# Designing a minibinder against HutD

The target is the HutD protein from Alphaproteobacteria: MRLVRRGEGRATRWKNGGGVTHELAVWPDGADLSGFDARLSMAEVAADGPFSAFPGIDRTLAVLQGGPMRLFFGGAEVAVTADGPPLSFPGEAPVHAGLDAGPVLDLNIMTRRGAFSHRMVELSPGDGLPDGTVALVARGAVSAAGFDLAPGDALLAEGAGTMQGRVDRGRPLAVVLDCPENRQDARS

The starting binder is: MMAPVDVVVTFKGLNGRRRELEIRLEMPEELANDPEAIREKVEEIFRLTHPELDFKSDDLEIRVKR

All structures and binding effects here are computed, not measured, and may be mistaken.

## Trial 1

What happens with T49→W in the binder's first helix?

Prediction: The calculation shows little preference, so the parent (the best design so far) stays. T49 rests against target F73 and L87 and shares a backbone hydrogen bond with target S88. Tryptophan keeps these and reaches target L71, V78, F89 and V95. Binder H50 and E52 also gain contacts, while binder L48 loses target P90. The patch appears to have room for a large ring without rewarding it.

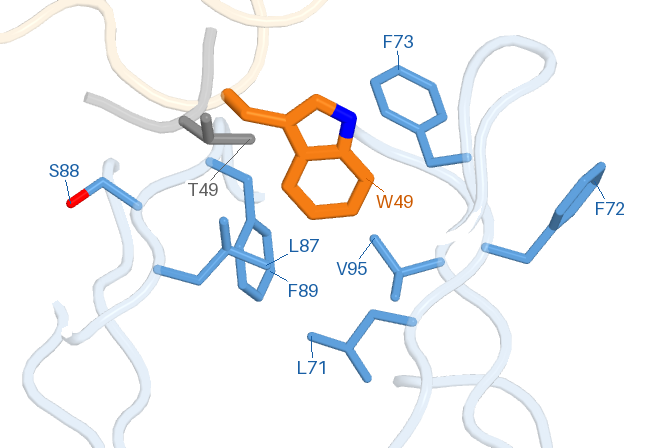
T49→W, with the old side chain gray, the new one orange, and target residues including F73, L87 and F89 blue. Here and below, any dashes link polar atoms that lie close in one sampled model; the text goes by what most predictions agree on, which may be fewer bonds.

## Trial 2

How does F11→I fare in the binder's first strand?

Prediction: The swap is strongly disfavored. F11 lies against target P85, and with isoleucine no reliable complex emerges. The flat ring may be needed to cover the proline or to support the binder's own fold.

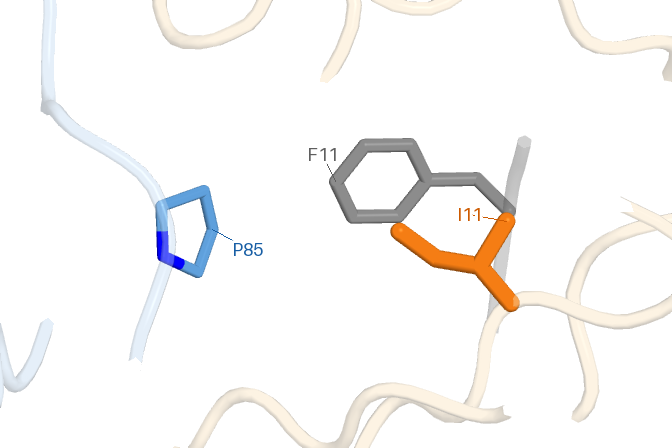
F11→I beside target P85.

## Trial 3

What does I45→R do in the binder's helix?

Prediction: It is expected to hurt badly. I45 touches target A76, whereas the arginine variant cannot be placed with confidence. A long, charged side chain probably fits poorly against this small nonpolar residue.

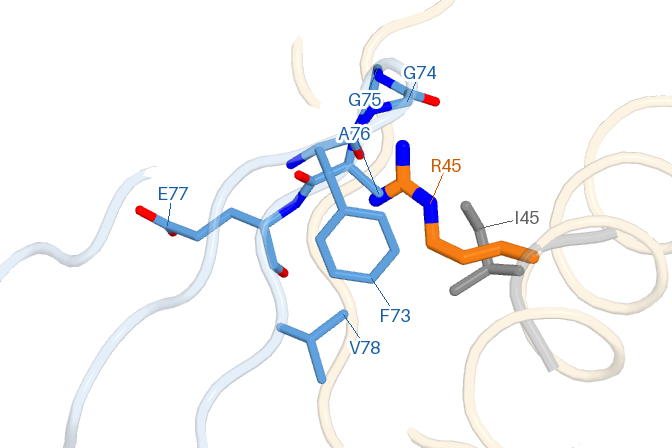
I45→R laid onto the parent's pose, with target F73 through V78.

## Trial 4

Back at binder position 49, what about T49→Q?

Prediction: Predicted binding is far weaker. Threonine's contacts with target F73, L87 and S88 give way to an uncertain binding mode. Since tryptophan fits, size is an unlikely cause. More plausibly, a polar amide is costly to bury among hydrophobic residues.

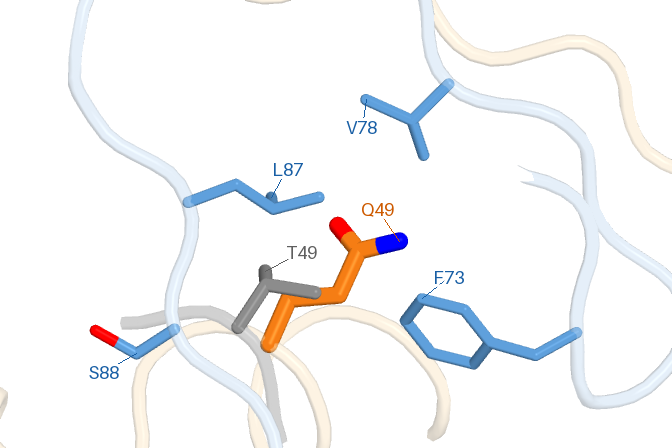
T49→Q among target F73, V78, L87 and S88.

## Trial 5

What follows from R24→N in the binder's second strand?

Prediction: Predicted affinity decreases. Both residues form the same backbone hydrogen bond with target E77, so the direct contacts do not explain the drop. Losing a positive charge near that glutamate is one possibility.

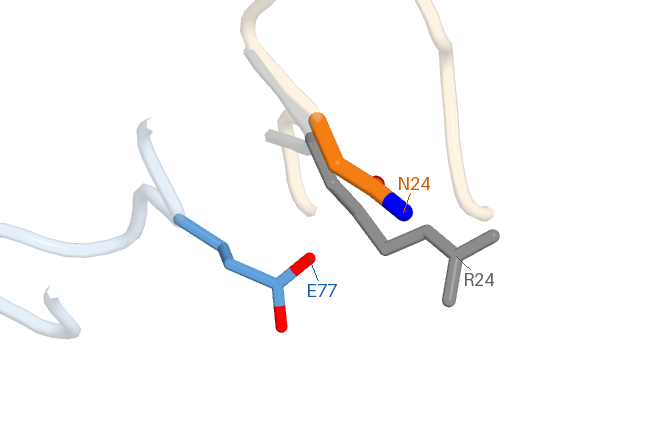
R24→N beside target E77.

## Trial 6

One residue earlier in that strand, how does I23→R compare?

Prediction: It scores far below the parent. I23 sits against target V78, and arginine leaves no convincing docked arrangement. The likely problem is a charge placed where nonpolar side chains meet.

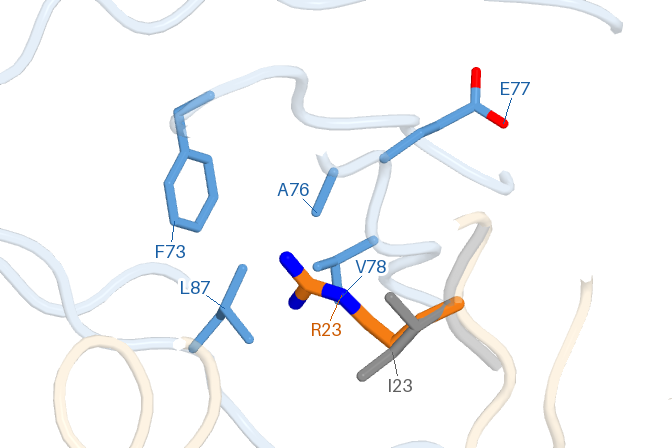
I23→R laid onto the parent's pose, near target F73, V78 and L87.

## Trial 7

What if the binder's helix takes I45→N?

Prediction: Computed binding is about the same, and I45 stays. Asparagine only grazes target A76 and V78. Binder K41 loses its hydrogen bond to target G74, while binder L21 gains contact with target P85. Close hydrophobic packing at position 45 thus seems dispensable.

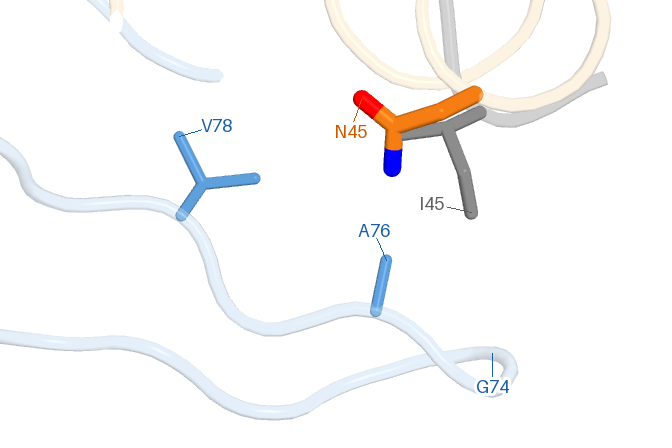
I45→N near target G74, A76 and V78.

## Trial 8

And I45→S at the same position?

Prediction: The calculation heavily disfavors it. Isoleucine's contact with target A76 is replaced by a complex too uncertain to interpret. Polarity alone cannot be the reason, given asparagine. Size may matter more, with serine too small and arginine too long.

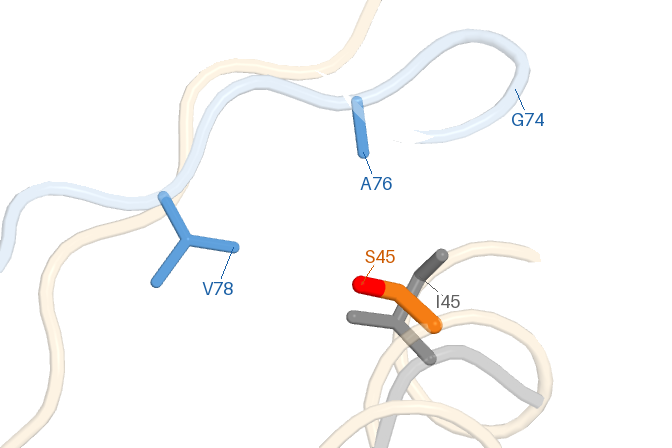
I45→S near target G74, A76 and V78.

## Trial 9

What is the effect of R19→Q in the binder's second strand?

Prediction: Predicted binding is stronger, and this variant becomes the parent. R19 hydrogen-bonds to the backbone of target D83, touches target G84 and P85, and forms a salt bridge with target E122, but it also lies near positively charged target R139. Glutamine keeps only the P85 contact. Binder R17 moves its salt bridge from target D127 to E122 and settles against target R171, and binder L21 gains target P85. Relief of charge repulsion, along with this rearrangement, may outweigh the lost bonds.

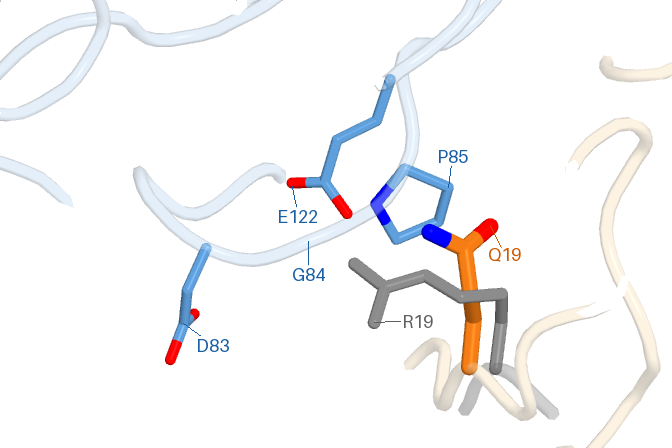
R19→Q with target D83, G84, P85 and E122.

## Trial 10

In the loop after the binder's helix, what does H50→Q bring?

Prediction: The swap is favored by the calculation and joins Q19 in the parent. Histidine and glutamine both hydrogen-bond to the backbone of target P86. The gains appear elsewhere, as binder L21 meets target L87 and binder E52 meets target R119. The more flexible amide may hold the bond while letting other residues settle closer.

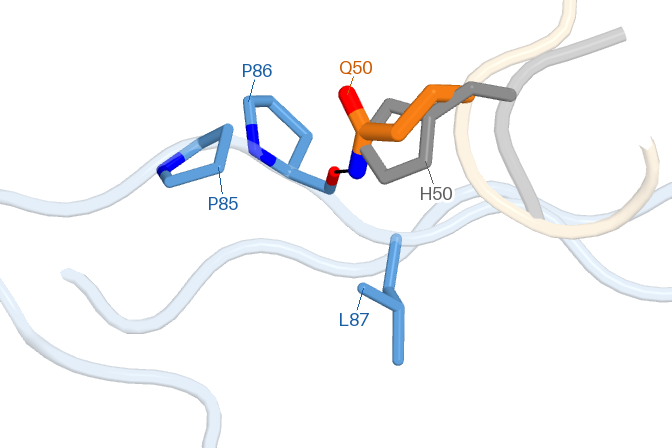
H50→Q with target P85, P86 and L87.

## Trial 11

How does the binder's second strand respond to E22→A?

Prediction: Predicted affinity holds about steady, and the parent is kept. Either residue pairs with target A79 through a backbone hydrogen bond, which does not require the glutamate side chain.

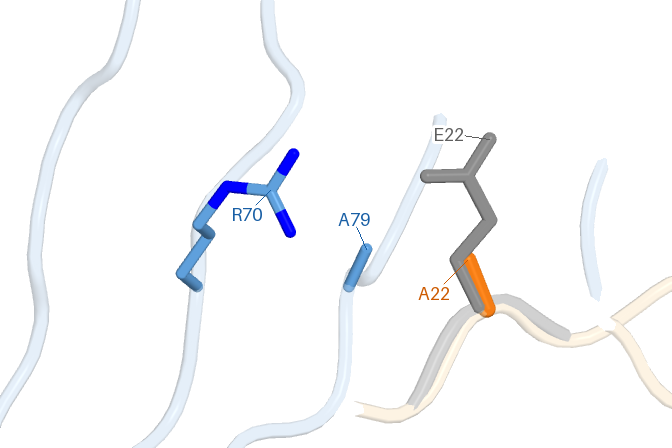
E22→A near target R70 and A79.

## Trial 12

Farther along that strand, what about E26→M?

Prediction: It scores roughly level with the parent and is not adopted. Methionine preserves the backbone hydrogen bond and packing with target G75, suggesting that the charge matters little. Elsewhere, binder N15 gains packing against target E122, and binder L21 loses target L87.

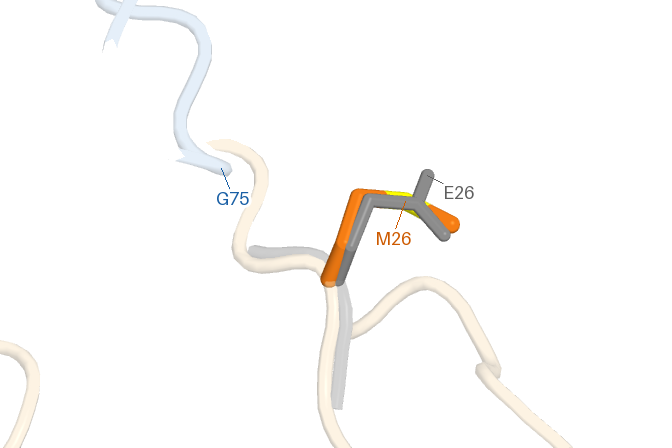
E26→M beside target G75.

## Trial 13

What does Q19→E do to the binder?

Prediction: It is expected neither to help nor to hurt, so Q19 remains. Glutamate touches target P85 as glutamine does, though it brings a negative charge near target E122. With both residues ahead of arginine, the earlier gain may owe more to removing arginine than to adding an amide.

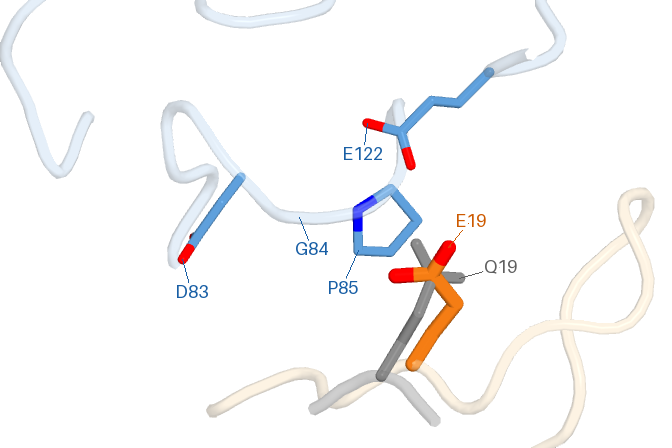
Q19→E with target D83, G84, P85 and E122.

## Trial 14

At the next binder position, how does E20→W fare?

Prediction: Modelled binding hardly changes, and the parent stands. Glutamate only brushes target P85, and tryptophan does no more. This side chain probably points away from the interface, where extra bulk has nothing to meet.

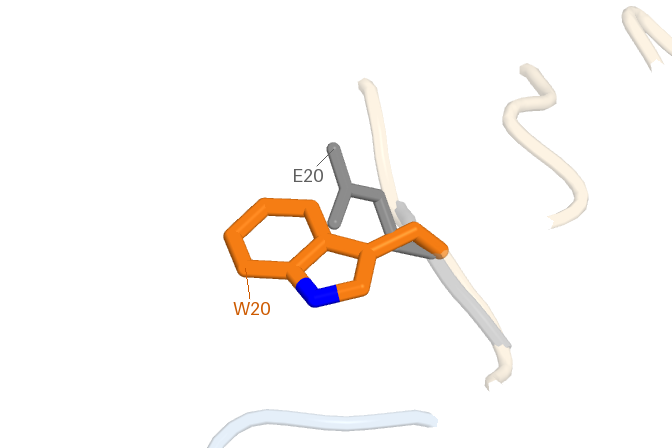
E20→W, with no target residue close enough to be drawn.

## Trial 15

Returning to binder position 24, what happens with R24→K?

Prediction: The two score about alike, and R24 is retained. Lysine keeps the backbone hydrogen bond with target E77 and also leans against that residue. Its tolerance, set against the drop with asparagine, suggests a preference for a long, positive side chain.

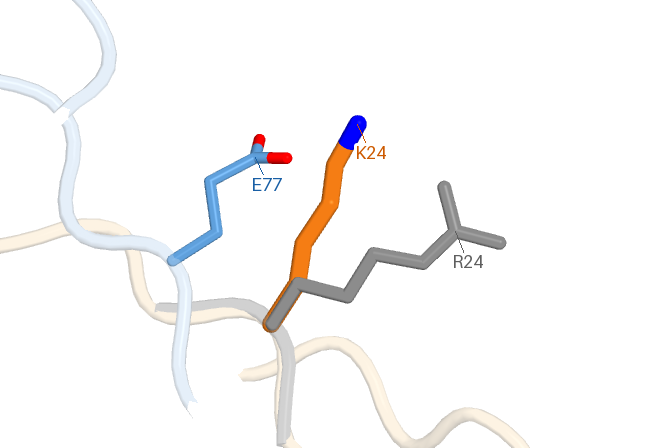
R24→K beside target E77.

## Trial 16

How does I45→L compare in the binder's helix?

Prediction: The calculation is essentially indifferent, leaving the parent in place. Leucine keeps target A76 and adds target F73, while binder L21 loses target L87. Isoleucine, leucine and asparagine are all of medium size, which supports size as the requirement here.

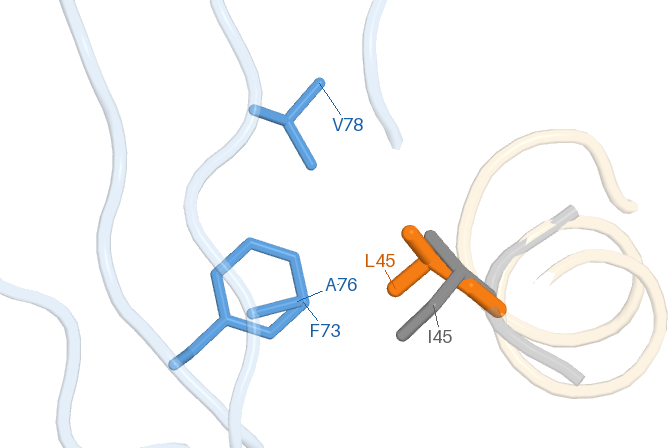
I45→L with target F73, A76 and V78.

## Trial 17

What comes of Q50→D in the binder's loop?

Prediction: Predicted affinity decreases sharply. The hydrogen bond to the backbone of target P86 disappears, and aspartate makes only glancing contact with target S88. Binder L21, L48 and P51 lose target L87, P90 and S88, respectively, and new contacts from binder R17 and I45 do not compensate. Unlike histidine and glutamine, a charged aspartate side chain cannot donate a hydrogen bond to a backbone carbonyl, which may explain the result.

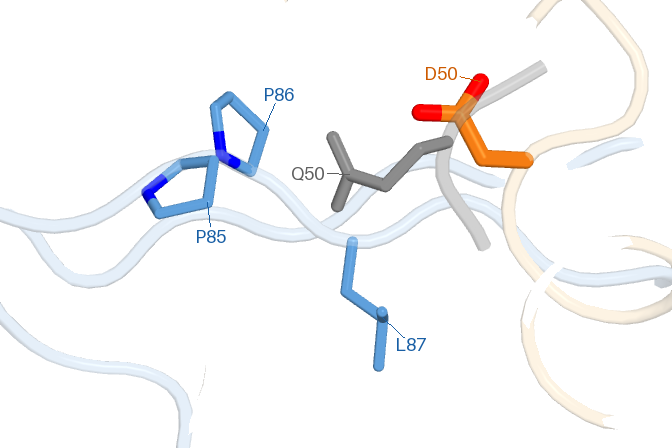
Q50→D with target P85, P86 and L87.

## Trial 18

What does E26→D change in the binder's second strand?

Prediction: Expected binding is much the same, and E26 stays. The shorter acid keeps both the backbone hydrogen bond and the packing with target G75. As with methionine, the main chain seems to do the work.

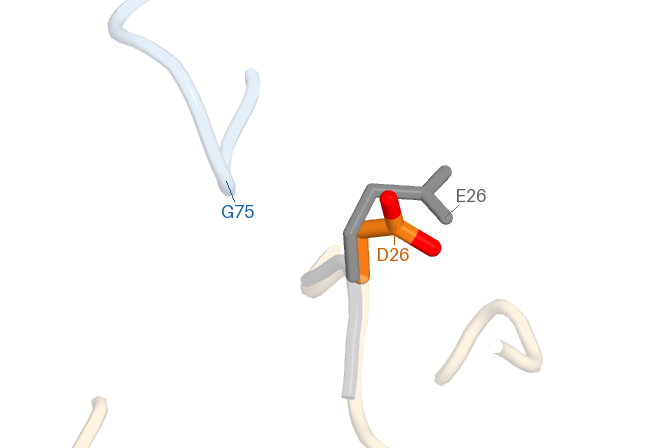
E26→D beside target G75.

## What the predictions favor

The best design carries R19→Q and H50→Q and scores far above the start, with a confidently predicted interface: MMAPVDVVVTFKGLNGRRQELEIRLEMPEELANDPEAIREKVEEIFRLTQPELDFKSDDLEIRVKR

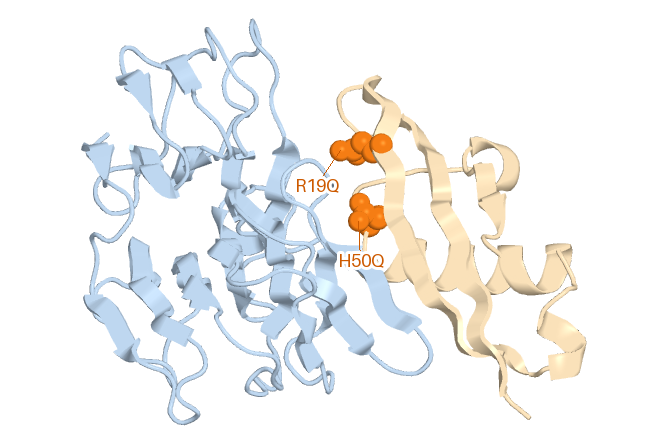
The final complex, with the target pale blue, the binder pale orange and the side chains that differ from the start as orange spheres.

The predictions favor a binder strand that pairs with the target's edge, through backbone bonds from binder positions 22, 24 and 26 to target A79, E77 and G75. Binder positions 20, 22 and 26 tolerate the swaps tried, while 24 does best with arginine or lysine.

Beside this pairing, binder F11, L21, I23 and L48 cover a nonpolar surface made of target F73, V78, P85, L87 and P90. In the binder, the calculation prefers an aromatic ring at 11, a hydrophobic residue at 23, a medium-sized one at 45, and threonine or tryptophan at 49. It also favors glutamine or glutamate at 19 and a hydrogen-bond donor at 50, glutamine above histidine, facing the backbone of target P86.

The predictions argue against arginine at binder positions 19, 23 and 45, isoleucine at 11, asparagine at 24, serine at 45, glutamine at 49 and aspartate at 50. Added contacts alone do not ensure stronger predicted binding, and matching size, charge and hydrogen bonding to each spot appears to count for more.